# A nanobody against a Thermaceae head-tail adaptor protein

The surface this nanobody covers is built mostly from β-strands, with exposed nonpolar side chains scattered among acidic residues and arginines. It belongs to a head-tail adaptor protein from Thermaceae, and the target sequence may represent a single domain of that protein.

Target sequence: MNNVLARIYTTKQRLDAGFRVDEIGALLLEQPAQLVSPTRPWERAAALEGIFSATLYVQSAEDLTPSDIAVTEDLASGQSRQWRILRHANSGPEWRLELASREVRRGP

Starting nanobody (VHH, 118 residues): QVQLQESGGGLVQAGGSLRLSCAASGTDILFYSMGWYRQAPGKERELVAGINFKDNTDYADSVKSRFTISRDNAKNTVYLQMNSLKPEDTAVYYCAATGVAPGSRTYWGQGTQVTVSS

Predicted structure:
């Protein structure tokens, strides 16, 4: 069951004082999608030590191998989360994107 | 807010080694391009080494093969391993972080002194 609106982005590089830095590039895909968090207790405990992980299932004829960043908006709460895409797996039109996230801080 | 704290500087003899650390708080460096800069007295701040969020690295020519930048995203920390140090490496070393959002500001640490004696 789809539980998020997913936006899938590339990144692009620019030079900043001689170093390559990354910034968000093109939007490749925007669709409702299924985000699955780890359910096993030891997987959750490892994720809580600093980096959350999840799997995002999207359906796309577009090649998503250039994707680097996902933004998910939870359809129930409206809360958004930014994720780094670490791995891509494709089986037909289905893509499984392995995600890592940072905690999103609300302002004061 | 993003805060960067450098450590590991000090006095060292030429040919020696130091490892600098940059601990970040207030954000997750998983989404950051991180770098080390240095500034010697009377000189402009110059880049030394950078590592982007995909772990691609860049080095100034003057430090290639001697310095290695790395990061540990789980510890939210960036390192600079400095080997075969020369008196010319004497400077205040600064950690810098730039996020992926367009127009992101660069955050800077307070700096750590490295002094290499001959």

Residues are numbered sequentially along each chain, without an antibody numbering scheme. All structures and outcomes described here come from computational predictions assessed at the interface, and none has been measured.

In the starting design, CDR1 lies over target Q82 to R84 and A100 to R102. CDR2 meets target T11, R20, D22, D68, I69 and R84, while CDR3 runs alongside target D22 to I24. Each variant carries one swap in the binder and is compared with the template, meaning the best design found up to that point.

## Nonpolar contacts of the binding loops

L30F, in CDR1, is predicted to be beneficial. The leucine rests against target R84, A100 and S101, and the phenylalanine keeps these neighbours while extending to R102. A flat ring can lie along arginine side chains, so fuller coverage of this patch is a plausible source of the gain. F30 enters the template.

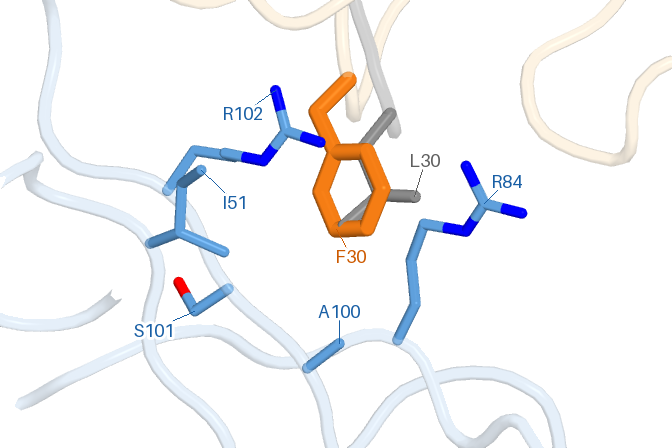
The L30F swap beside target R84, A100, S101 and R102, with the old side chain in gray, the new one in orange and target residues in blue. Only one of the repeated predictions is pictured each time, with dashes for its possible hydrogen bonds; the text follows the consensus of the predictions, so the two can differ.

With F53P in CDR2, predicted affinity falls sharply. The phenylalanine touches target T11, D22, I69 and R84, and its backbone forms hydrogen bonds with D22 and R84. The proline variant cannot be placed on the target with confidence. Proline lacks an amide hydrogen and restricts the backbone, so it probably disrupts that bonding geometry. The template keeps F53.

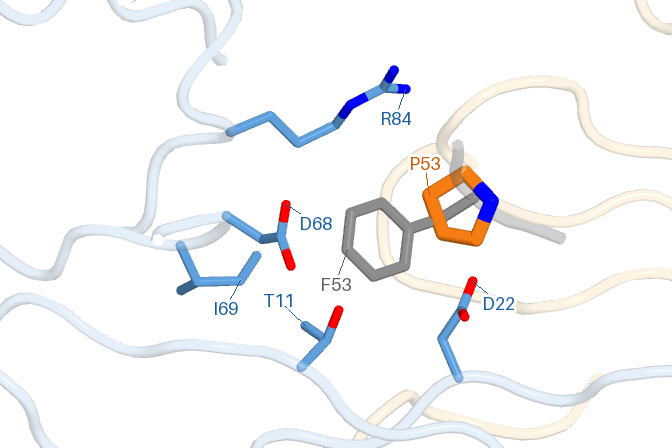
F53P, with the variant laid onto the earlier design's pose, near target T11, D22, D68, I69 and R84.

V100I, in CDR3, is expected to help. The valine contacts target D22 and I24 and shares a backbone-to-backbone hydrogen bond with I24. Isoleucine preserves all of this and also reaches target I69. It is β-branched like valine but one carbon longer, which likely lets it fill nonpolar space without disturbing the main chain. I100 is carried forward alongside F30.

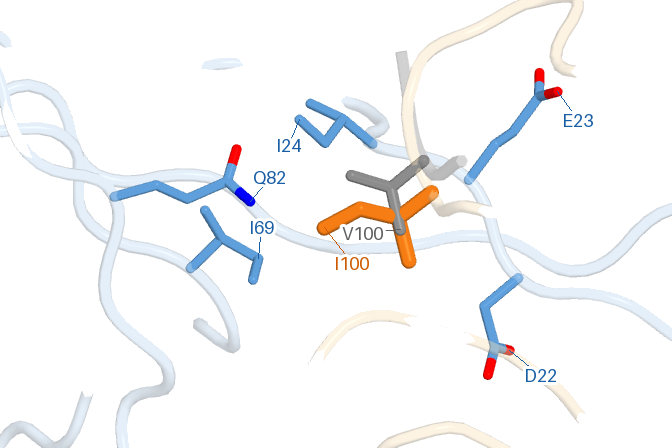
V100I among target D22, E23, I24, I69 and Q82.

The F30W variant is expected to be a weaker binder than the template. Tryptophan retains the phenylalanine's contacts with target R84, A100, S101 and R102 and adds target I51. The contacts alone do not explain the decline, although the larger indole may fit less comfortably. F30 stays.

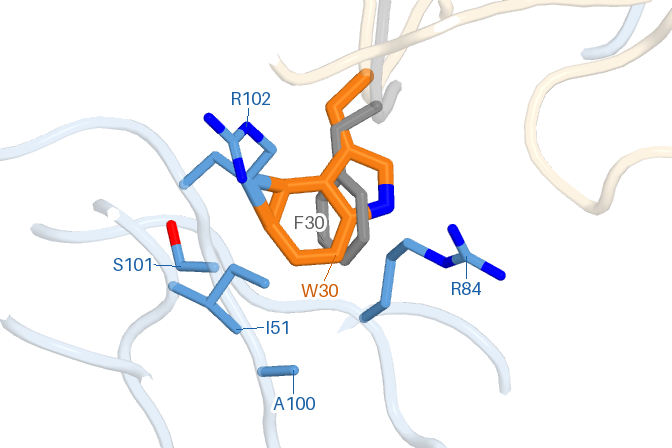
F30W with target I51, R84, A100, S101 and R102.

I100D is predicted to be strongly deleterious. In place of an isoleucine seated against target D22, I24 and I69, the variant has an aspartate, and the prediction finds no reliable binding pose. The swap would put a carboxylate next to two target isoleucines and the acidic D22 and E23, a poor setting for a negative charge. The template is unchanged.

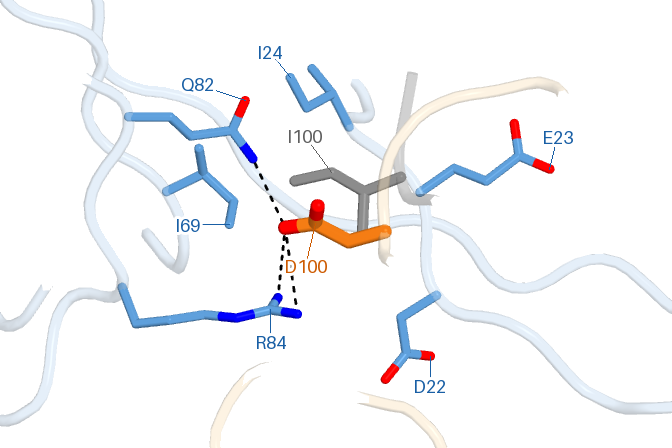
I100D near target D22, E23, I24, I69, Q82 and R84.

## The acidic and basic patches of the target

K54N, in CDR2, is predicted to diminish binding. The lysine lies against target D68 and forms a salt bridge with it, whereas asparagine offers the same residue only a hydrogen bond. A short, neutral amide appears to be an incomplete substitute for the charge pair, and K54 is retained.

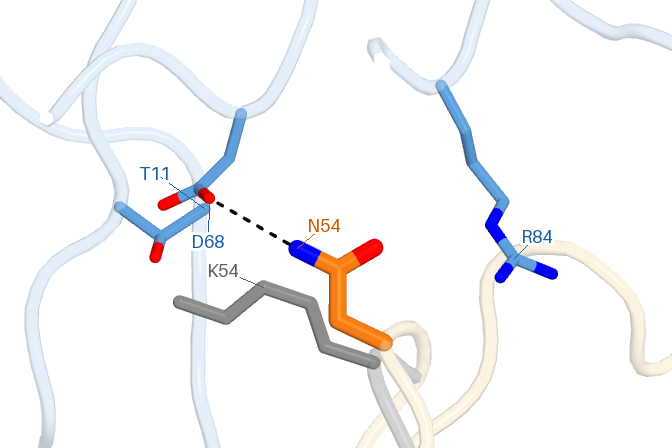
K54N beside target T11, D68 and R84.

Predicted affinity rises with D28A in CDR1. The aspartate forms a salt bridge with target R102, and alanine gives this up while touching both R102 and E103. Elsewhere, binder F31 gains contact with target S101 and binder I100 with target E23, although binder N73 loses a backbone hydrogen bond to R102. An exposed salt bridge can be worth little, and removing a negative charge near target E103 may let the loop settle closer. A28 joins F30 and I100 in the template.

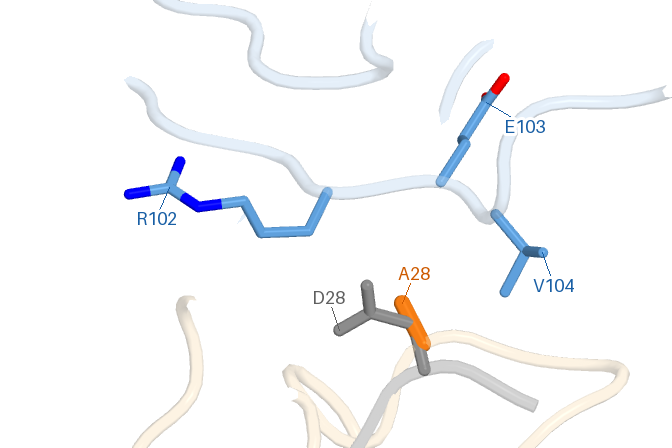
D28A next to target R102, E103 and V104.

K54L is expected to hurt. Leucine only grazes target T11 and D68, so the lysine's salt bridge disappears. Binder Y37 picks up a hydrogen bond to the backbone of target D16, while binder F31 loses target S101. The result suggests that a nonpolar chain cannot stand in for the lysine's charged tip, and the swap is dropped.

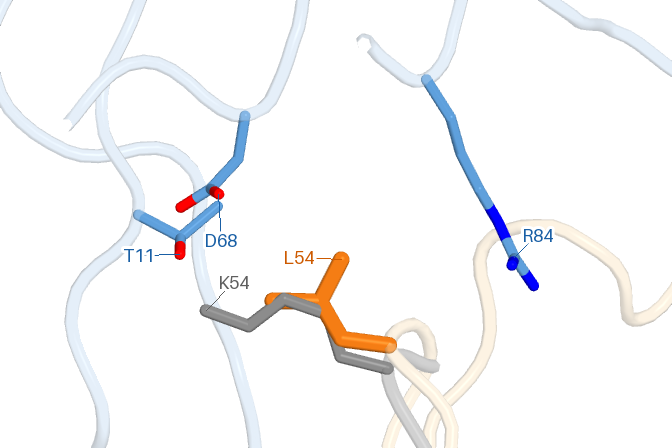
K54L with target T11, D68 and R84.

When I100D is made on the template that now carries A28, predicted affinity again falls steeply. This time a pose is obtained. The aspartate keeps the backbone hydrogen bond with target I24 and the contact with E23, but loses the isoleucine's packing against D22, I24 and I69. Binder F31 also leaves target I69 and S101, and new contacts elsewhere, such as binder N56 with target R20, do not compensate. The backbone bond seems insufficient without a suitable nonpolar side chain, so I100 remains.

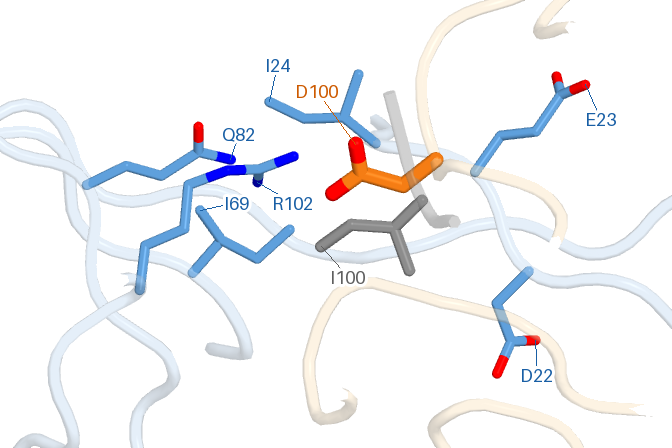
I100D among target D22, E23, I24, I69, Q82 and R102.

K54T is predicted to be deleterious. Threonine no longer engages target D68 and makes only glancing contact with D22 and R84. Farther away, binder L47 gains target G18, and binder T106 loses its hydrogen bond to target D16. As with asparagine and leucine, the missing salt bridge is the likeliest cause. The template keeps its lysine.

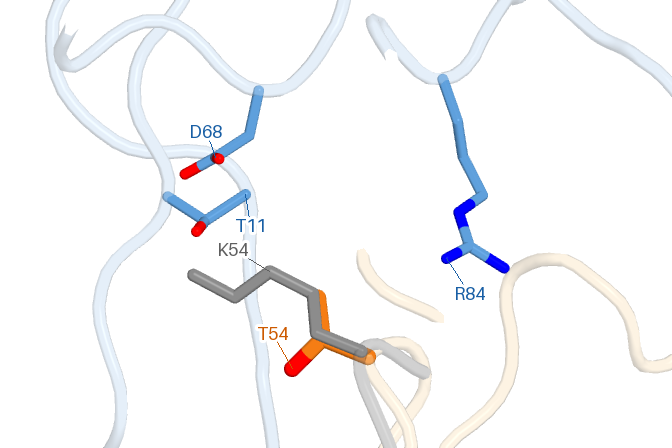
K54T near target T11, D68 and R84.

## Along the target strand from R20 to I24

N52R, in CDR2, is expected to give a much weaker binder. The asparagine sits against target D22 and hydrogen-bonds to it. Arginine makes a salt bridge with D22 and spreads over R20 and V21, but this brings its positive charge close to that of R20. CDR1 contacts change too, with binder F30 losing target S101 and R102 and binder A28 losing target E103. Repulsion and added bulk probably outweigh the new ion pair, and N52 stays.

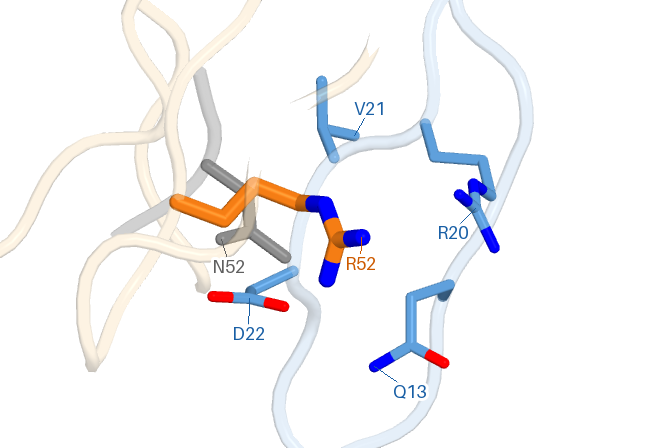
N52R with target Q13, R20, V21 and D22.

Predicted affinity falls with P102D in CDR3. The binder's proline just brushes target E23 and I24, and the aspartate has no persistent contact with the target. Backbone hydrogen bonds appear from binder N73 to target R102 and from binder G103 to target R14, while binder A28 loses target E103. Direct contacts explain little here. Proline may help shape the loop, or an acid may be unwelcome near target E23. The swap is not adopted.

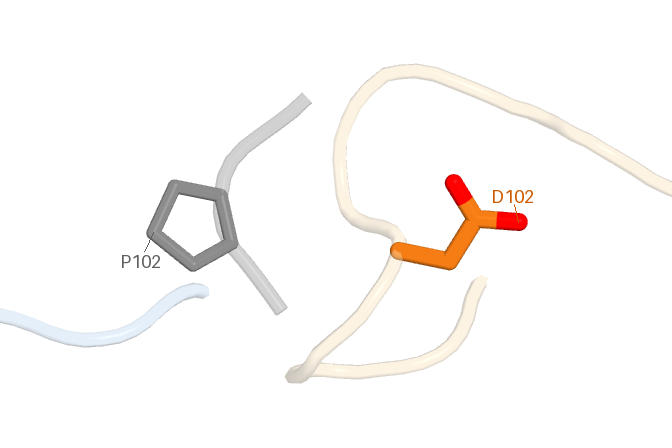
P102D, with the old binder laid onto the new pose and no target residue close enough to be drawn.

F53K is predicted to diminish binding severely. The phenylalanine's seat among target T11, D22, I69 and R84 gives way to a model with no dependable pose. Lysine could in principle keep the backbone hydrogen bonds, so the side chain is the likely problem. Despite the acids nearby, its charge would have to sit close to target R84 and the nonpolar I69. F53 is kept.

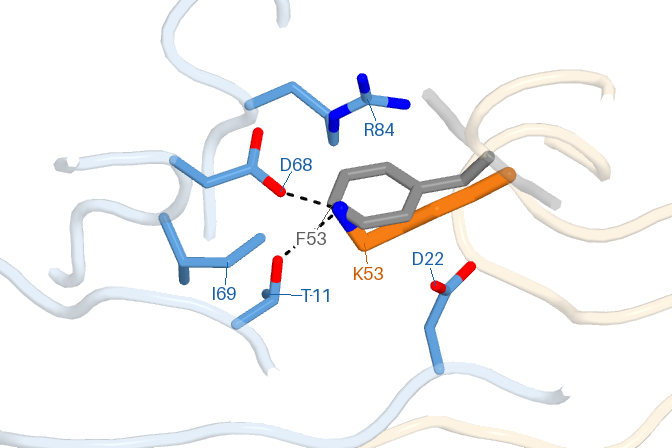
F53K near target T11, D22, D68, I69 and R84.

F53I, at the same position, is predicted to be neutral. Isoleucine keeps the backbone hydrogen bonds with target D22 and R84 and still touches D22, but gives up the ring's packing against T11, I69 and R84. Contact with target E23 passes from binder I100 to binder P102. Taken with proline and lysine, this suggests that the site needs an intact backbone and an uncharged, nonpolar side chain more than it needs a ring. With no predicted gain, the template retains F53.

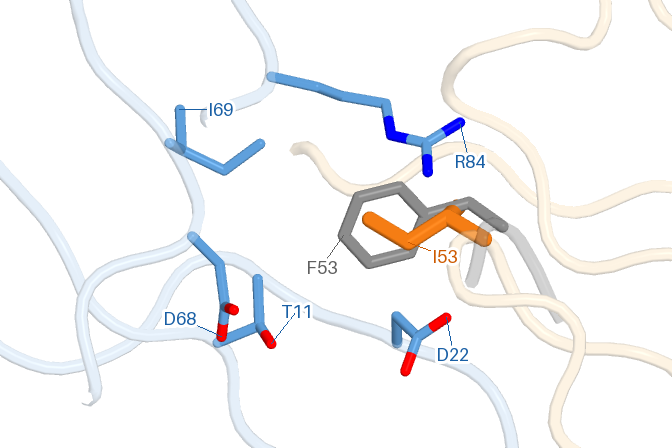
F53I with target T11, D22, D68, I69 and R84.

## The surfaces around target R84 and F19

F30W, now made in the presence of A28, is predicted to be strongly deleterious. Tryptophan touches target I51 and A100 and forms a backbone hydrogen bond with R84, but loses the phenylalanine's packing against R84, S101 and R102. The binder as a whole shifts. Its K54 and N56 gain hydrogen bonds to target T11 and Q13, respectively, while its A28, S33 and F53 lose target E103, F19 and I69. Both tryptophan variants are consistent with a ring too large for this site, and F30 stays.

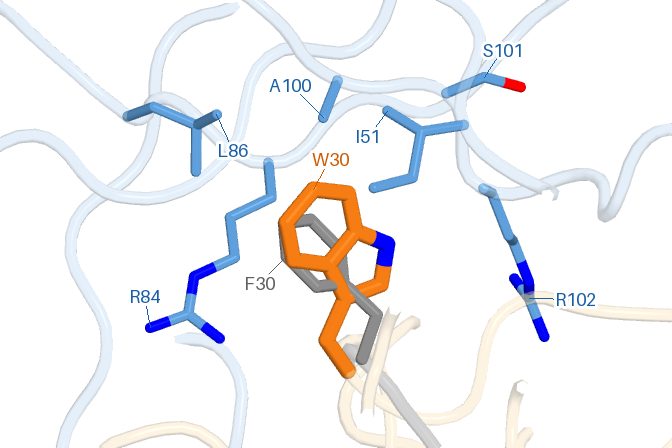
F30W among target I51, R84, L86, A100, S101 and R102.

G50I, in CDR2, is expected to hurt considerably. Glycine makes only slight contact with target F19, whereas isoleucine presses against both F19 and R20. Binder S33 loses F19 and binder F31 loses target S101, although binder N73 and A74 gain backbone hydrogen bonds to target R102. The glycine may leave room that target F19 needs, so that a branched side chain crowds the interface. G50 is retained.

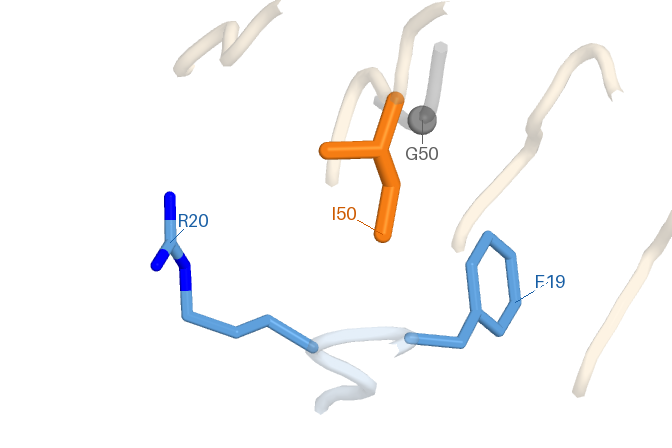
G50I beside target F19 and R20.

K54D produces a large fall in predicted affinity. The salt bridge with target D68 is replaced by one with target R84. Unlike the neutral swaps at this position, which were less damaging in the predictions, aspartate also places a like charge in the neighbourhood of D68. It may compete for R84 as well, which binder F30, F31 and F53 all contact. The template keeps K54.

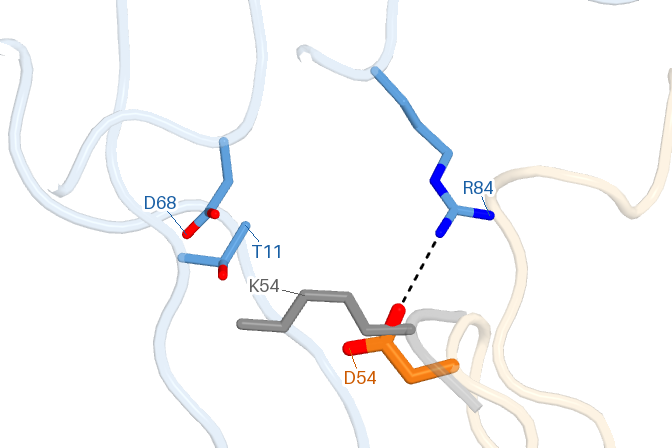
K54D with target T11, D68 and R84.

## The resulting interface

The best design overall is D28A+L30F+V100I. It is expected to be a much stronger binder than the starting nanobody, although its predicted interface is only moderately confident.

Final sequence: QVQLQESGGGLVQAGGSLRLSCAASGTAIFFYSMGWYRQAPGKERELVAGINFKDNTDYADSVKSRFTISRDNAKNTVYLQMNSLKPEDTAVYYCAATGIAPGSRTYWGQGTQVTVSS

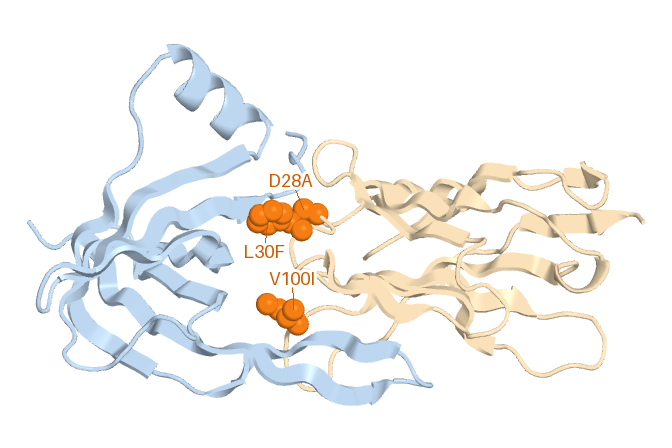
The whole final complex, with the target in pale blue, the binder in pale orange and the side chains that differ from the start as orange spheres.

The predictions favor a binder that covers the target's nonpolar patches with side chains of closely matched size. Binder position 30 does best with phenylalanine across target R84 and A100 to R102, and position 100 with isoleucine against target I24 and I69. Position 53 accepts phenylalanine or isoleucine, both of which preserve its backbone bonds with target D22 and R84. Among the polar contacts, lysine is preferred at 54 for target D68, and the compact asparagine at 52 for target D22. Alanine is favored over aspartate at 28, as are the original glycine at 50 and proline at 102 over the replacements tried. Binder F31, S33 and D58 also contribute to the modelled interface, but were never varied.

The predictions disfavor tryptophan at 30, bulk at 50, arginine at 52, proline or lysine at 53, loss of the positive charge at 54, and aspartate at 100 or 102. On this surface, a new salt bridge or an added contact is no assurance of higher predicted affinity when it comes with crowding or a nearby like charge.